Engineer: The target is the CS domain of human ubiquitin carboxyl-terminal hydrolase 19: LAFVKNDSYEKGPDSVVVHVYVKEICRDTSRVLFREQDFTLIFQTRDGNFLRLHPGCGPHTTFRWQVKLRNLIEPEQCTFCFTASRIDICLRKRQSQRWGGLE

The starting binder is a nanobody: EVQLVESGGGLVQPGGSLRLSCAASGFTDKLAVIGWFRQAPGQEREFVAWILLIYGDTYYSDSAKGRFTISRDNAKNTVYLQMNSLKPEDTGVYFCAKGRVVTSSRLSVDSWGQGTQVTVSS

Predicted starting complex, target first:
């Protein structure tokens, strides 16, 4: 299991945005999987600061980070984007309600 | 070379059970999923379930939830679909597929098995 620095906020009535602070994601070997009440990030990275936090791991290591969500989402409407400095995840809420927290 | 060989189909009465097997080998993709799809005569292939081979994460169609279980035995390079409480509506050819998840129920399939017939009938 990976430890990743992250934050989140609610964007309007229907969305939650999650930022995951891992650089240099290997796009060909990384993906976010969405289910009705969780998401799972599977990734490889060359981010040296991240790798130093995980002794015995390297750029060939495949990491997994799963978040069990406070409320239901619509998996088919969720998105993710790998940028140079982070991973942006947009969760589409199933019901337009304030969550008050990600988990 | 990717090899996908399905087995375990057959004729079963409503309410019965079958376990399908997919021997899946010949790929090194870390994000590979093995999925099961089914096809009734005159219909398009319909997603049933997938399992992420590296970590075992799974996803099920609405019709499969609660009745079907996908699992893996990595030592045998085999993925199973345990089908319980079978209904006539489950009749069709079941295909094993190798690919990647595009969205929750949609896969980008790069290889298909030949299929195994499941018939649920009195």
């Amino acid at each position: 299991l990976a430890f990743v620095k992250n934050d989140s906020y609610e964007k309007g009535p229907d969305s939650v945005v999650v930022h995951v602070y891992v650089k240099e994601i290997c796009r060909d070997t990384s993906r976010v999987l969405f289910r009705e009440q969780d998401f799972t990030l599977i990734f490889q990275t060359r981010d040296g600061n991240f790798l130093r936090l995980h002794p015995g791991c390297g750029p060939h290591t495949t990491f997994r980070w799963q978040v069990k969500l406070r409320n239901l989402i619509e998996p088919e409407q969720c998105t993710f984007c790998f940028t140079a400095s982070r991973i942006d995840i947009c969760l589409r809420k199933r019901q337009s309600q304030r969550w008050g927290g990600l988990e | 070379e990717v090899q996908l060989v399905e087995s375990g189909g057959g004729l079963v009465q409503p309410g019965g059970s079958l376990r399908l097997s997919c021997a899946a080998s010949g790929f090194t993709d870390k994000l590979a999923v093995i999925g099961w799809f089914r096809q009734a005569p005159g219909q398009e292939r319909e997603f049933v379930a997938w399992i992420l081979l590296i970590y075992g994460d799974t996803y099920y169609s609405d019709s499969a939830k609660g009745r079907f279980t996908i699992s893996r035995d990595n030592a045998k390079n085999t993925v199973y679909l345990q089908m319980n409480s079978l209904k006539p509506e489950d009749t069709g050819v079941y295909f094993c597929a190798k690919g990647r998840v595009v969205t929750s129920s949609r896969l980008s399939v790069d290889s298909w098995g030949q299929g195994t017939q499941v018939t649920v009938s009195s």

How does it sit?

Analyst: All structures and binding effects here are predictions, not measurements. Numbering runs sequentially along each chain, without an antibody scheme.

In CDR1, L31 lies against target T29, S30 and I42. In CDR2, W50, L52, I54 and Y55 cover target L33, I42, T62 and R64, while D57 pairs with R64, and T58 and Y59 meet target R35. CDR3 hydrogen-bonds to target R31 through the backbone of V101 and V102, and surrounds target E76 with T103, S105 and R106.

Engineer: What does the binder swap Y55R do?

Analyst: Predicted affinity decreases sharply. Tyrosine rests on target I42 and R64 and hydrogen-bonds to the T62 backbone. With arginine, the binder has no reliable placement. Losing the ring and putting a positive charge beside R64 may both hurt.

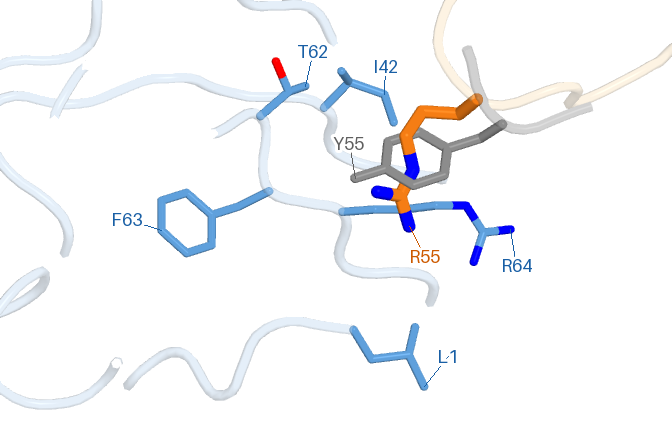
Y55R near target I42, T62 and R64, with the old side chain gray, the new one orange and target residues blue. Dashes in these pictures mark polar contacts in a single prediction; the text counts only contacts that most of the models share.

Engineer: And Y59I, also in CDR2?

Analyst: It underperforms in silico. Either side chain touches target R35, but elsewhere L31 loses target I42 and V101 loses target L33, while D57 gains contacts. The ring may help seat the neighboring loops.

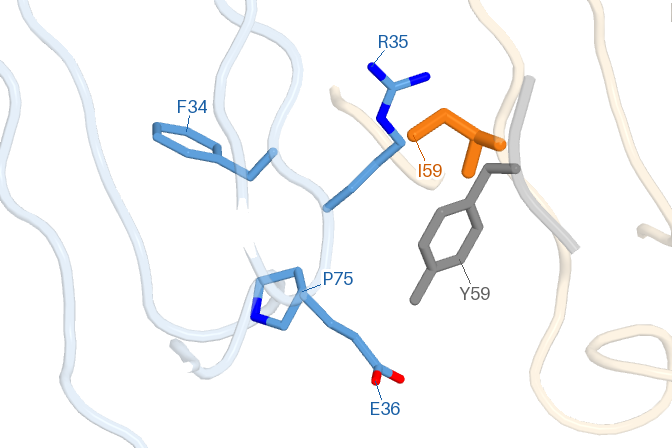
Y59I beside target R35, E36 and P75.

Engineer: What about L52S with T58W?

Analyst: Predicted binding is reduced. Serine gives up leucine's hydrophobic contact with target I42, and tryptophan leans on target R35 in place of a backbone hydrogen bond. Either swap could be responsible.

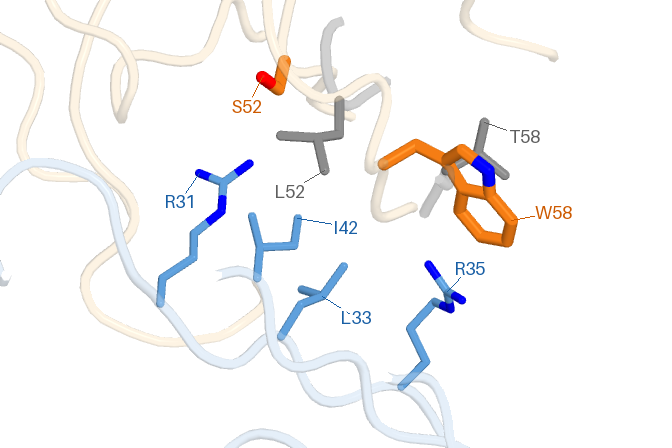
L52S and T58W with target R31, L33, R35 and I42.

Engineer: How does S104N fare in CDR3?

Analyst: It is predicted to be severely damaging. Serine only grazes target F34, P75 and E76, and the asparagine variant yields no dependable complex. There may be little room for a larger side chain.

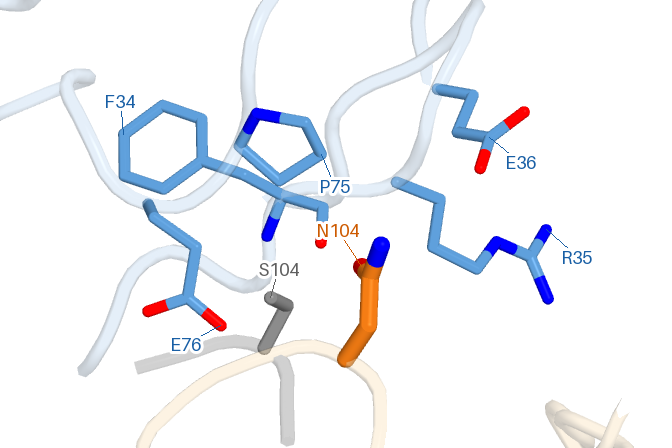
S104N near target F34, P75 and E76.

Engineer: And I54L in CDR2?

Analyst: Predicted affinity decreases. Both isomers touch target T62, but V101 loses its backbone hydrogen bond to target R31. Different branching may shift how the binder sits.

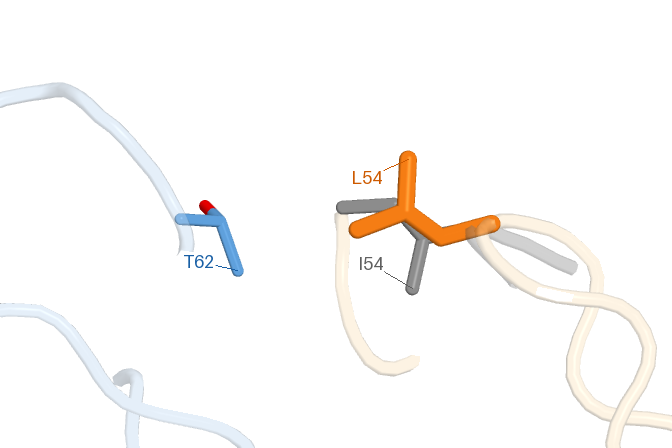
I54L beside target T62.

Engineer: Suppose Y55F and D57E come together.

Analyst: The pair underperforms in silico. Phenylalanine keeps the ring against target I42 and R64 but drops the hydrogen bond to T62. Glutamate retains the R64 salt bridge and also reaches target R35 and Q66. These contacts do not explain the decline.

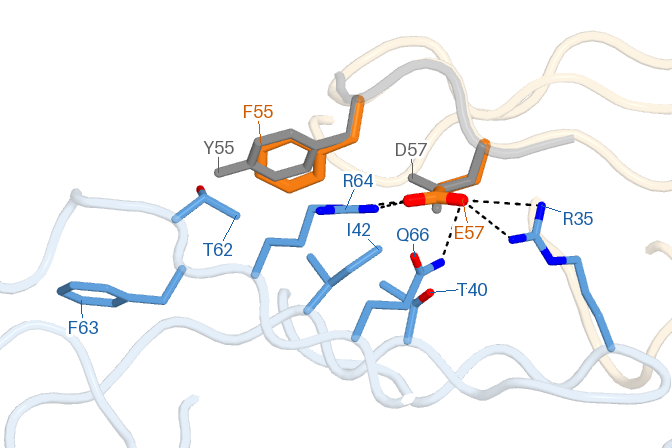
Y55F and D57E among target R35, I42, T62, R64 and Q66.

Engineer: What does S104T do?

Analyst: Predicted binding is reduced. Threonine presses on target P75 and hydrogen-bonds to E76, but W50 loses target L33 and framework K65 loses its salt bridge to target E36. As with asparagine, extra bulk may displace the binder.

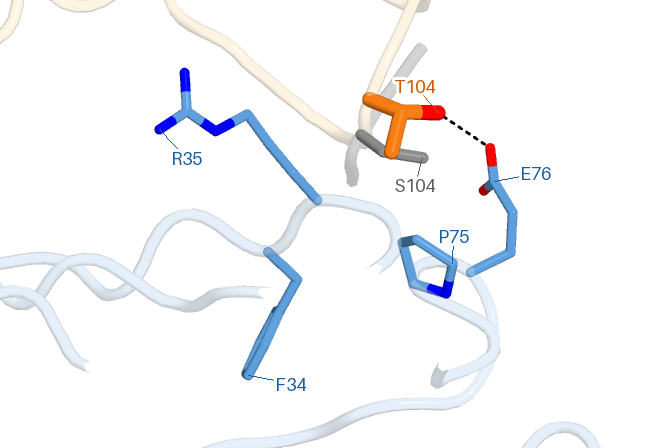
S104T near target F34, P75 and E76.

Engineer: And V33I in CDR1?

Analyst: It is predicted to be damaging, so the starting design remains the baseline. Neither residue contacts the target steadily, but V101 again loses its bond to target R31, suggesting an indirect effect on loop shape.

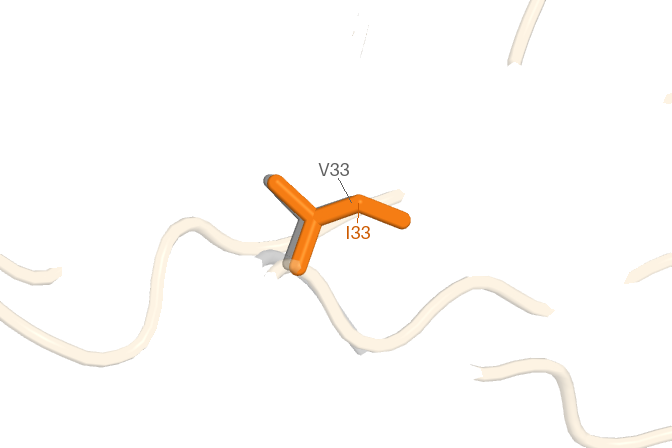
V33I, with no target residue close enough to draw.

Engineer: What about Y55F alone?

Analyst: Predicted affinity increases, and this becomes the baseline. The hydrogen bond to target T62 goes, but the ring now lies against T62 and F63 as well as I42 and R64. Broader packing may compensate for the missing hydroxyl. This also points to D57E as the liability in the earlier pair.

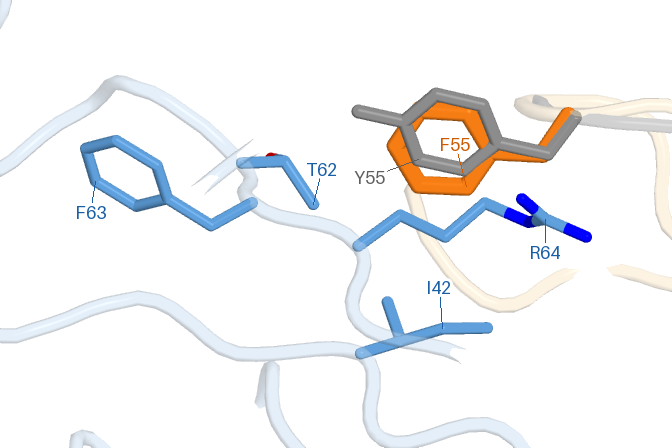
Y55F with target I42, T62, F63 and R64.

Engineer: From there, I54G?

Analyst: It underperforms in silico. Glycine has no side chain to rest on target T62 and may loosen the loop. Together with the leucine result, this suggests that isoleucine's particular shape matters.

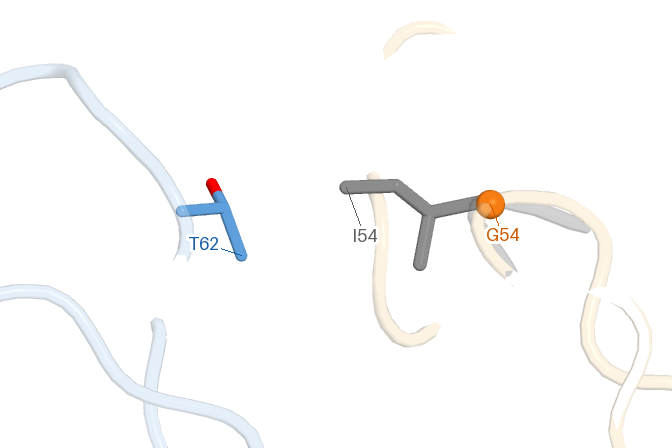
I54G beside target T62.

Engineer: How about K30N in CDR1?

Analyst: Predicted binding is slightly improved, and N30 joins F55 in the baseline. Lysine only brushes target Q44 and T62, whereas asparagine hydrogen-bonds to T62. A short amide plausibly suits that polar neighbor better than a long, flexible chain.

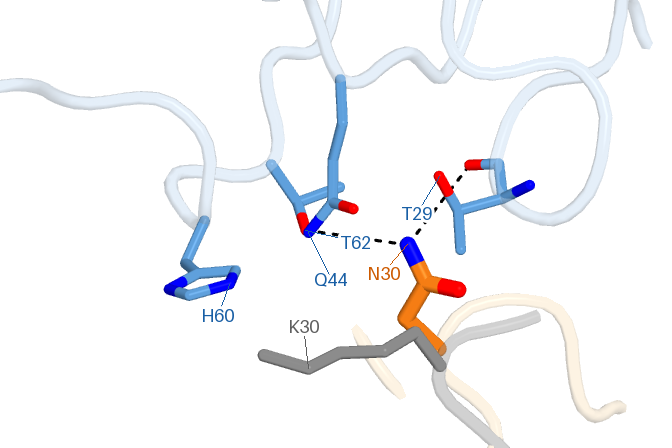
K30N near target T29, Q44, H60 and T62.

Engineer: And T103S in CDR3?

Analyst: It is predicted to be tolerated, with no clear gain, so T103 stays. Both residues hydrogen-bond to target E76, suggesting that the methyl group is dispensable. New contacts from S104 to target P75 and E76 bring no evident benefit.

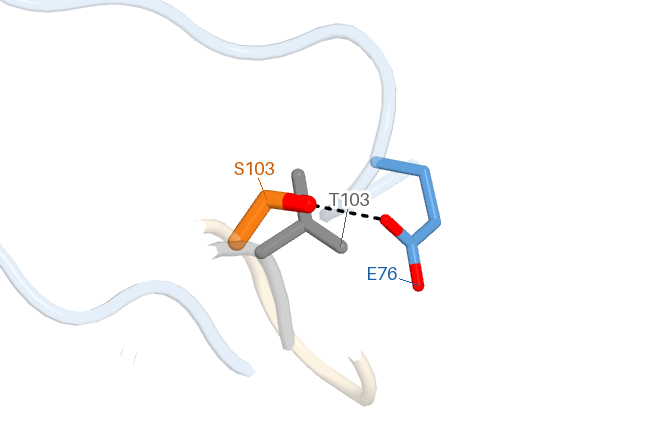
T103S beside target E76.

Engineer: What about R100Q in the same loop?

Analyst: Predicted binding is essentially unchanged, and the baseline keeps R100. Glutamine loses arginine's hydrogen bond to the target D28 backbone, so that bond probably contributes little.

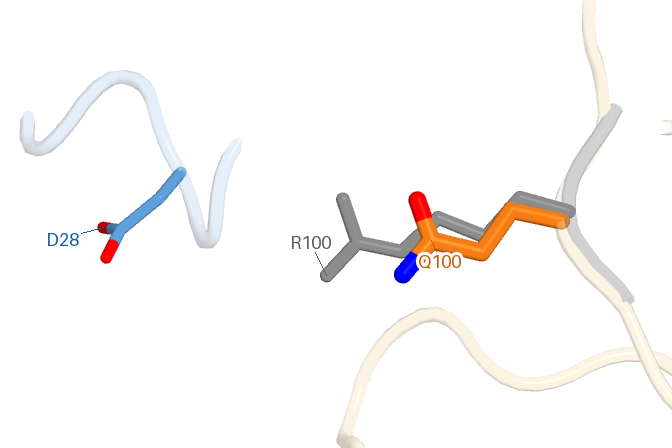
R100Q near target D28.

Engineer: What if F55Y restores the tyrosine?

Analyst: Predicted affinity holds about level, so F55 stays. The bond to the target T62 backbone returns, while packing against T62 and F63 goes. With N30 present, phenylalanine's earlier advantage is no longer apparent.

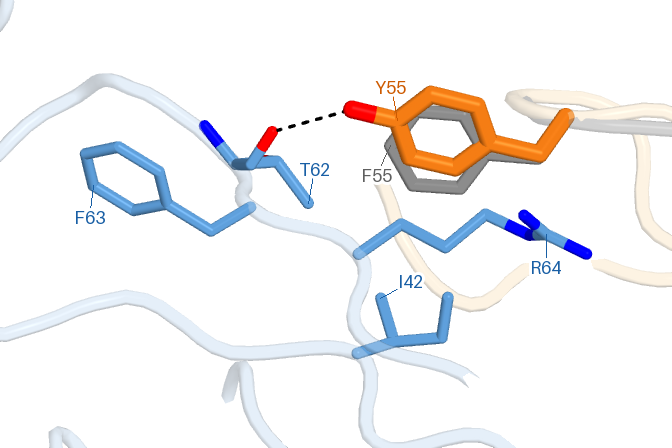
F55Y with target I42, T62, F63 and R64.

Engineer: And S105E in CDR3?

Analyst: The swap is predicted to be tolerated but is not carried forward. Serine's backbone and side-chain hydrogen bonds to target E76 give way to a glancing contact. Little changes despite the added negative charge, perhaps because T103 and R106 still hold E76.

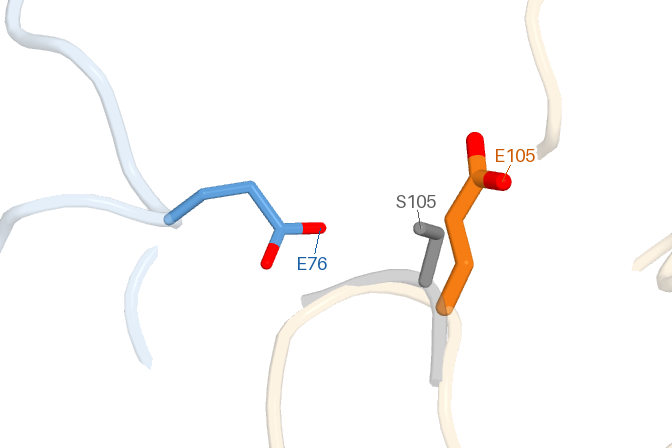
S105E beside target E76.

Engineer: How does a round combining F55Y and T58D go?

Analyst: It outperforms the baseline in silico, and both swaps are kept. Tyrosine regains its bond to the target T62 backbone. Aspartate preserves threonine's backbone hydrogen bond to target R35 and adds a salt bridge with it. Since F55Y alone is neutral, this charge pairing probably supplies the gain.

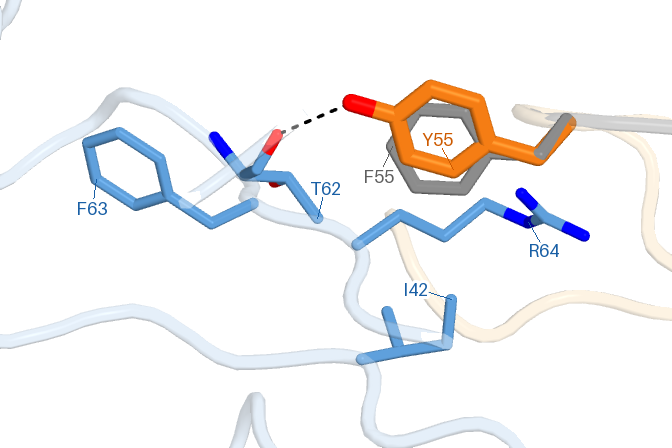
F55Y among target I42, T62, F63 and R64.

Engineer: And Y55F with D58 in place?

Analyst: Predicted binding is about unchanged, so Y55 remains. Phenylalanine trades the hydrogen bond to target T62 for contact with F63. Either ring serves, which supports crediting D58 in the previous round.

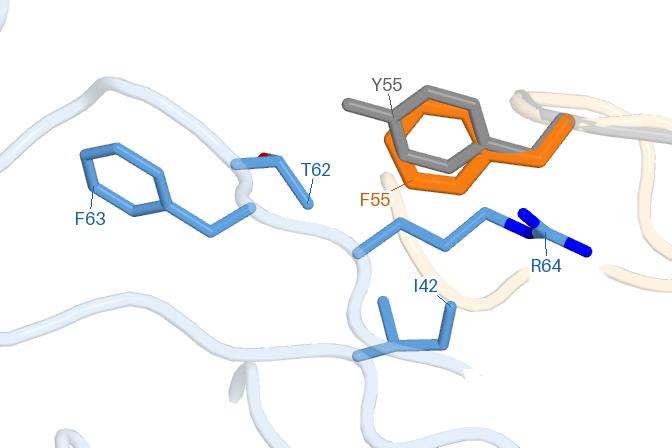
Y55F beside target I42, T62, F63 and R64.

Engineer: Which design comes out best overall?

Analyst: The one carrying K30N and T58D, with position 55 back at tyrosine. Its predicted binding is greatly improved over the start, and its interface is modelled with confidence.

Its sequence is: EVQLVESGGGLVQPGGSLRLSCAASGFTDNLAVIGWFRQAPGQEREFVAWILLIYGDDYYSDSAKGRFTISRDNAKNTVYLQMNSLKPEDTGVYFCAKGRVVTSSRLSVDSWGQGTQVTVSS

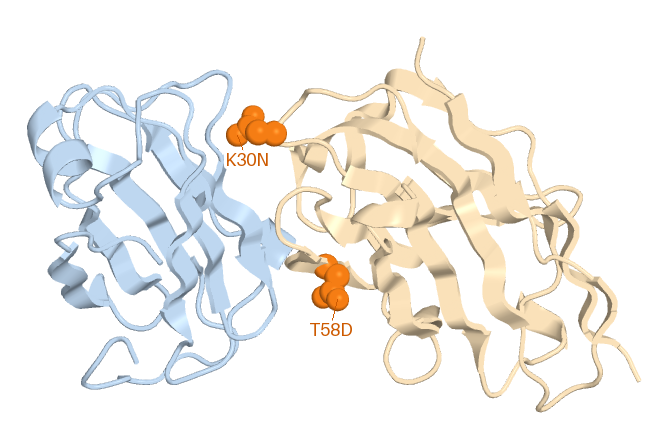
The final complex, with the target pale blue, the binder pale orange and the side chains changed by K30N and T58D as orange spheres.

Engineer: What does this target want from a binder?

Analyst: The predictions favor an aromatic ring at binder position 55, against target I42 and R64, and isoleucine at 54, against target T62. Binder L31, W50, L52 and V101 supply further hydrophobic cover over target L33 and I42, though none is varied alone.

Around that patch, they favor aspartates at 57 and 58, facing target R64 and R35, and, more mildly, asparagine at 30 for target T62. CDR3 does best keeping its backbone bonds to target R31 and a small serine at 104, while positions 100, 103 and 105 each accept the swap tried.

They disfavor arginine at 55, more bulk at 104 or 33, isoleucine at 59, the L52S and T58W pair, and probably glutamate at 57. An added contact seems most useful when it leaves the rest of the interface seated.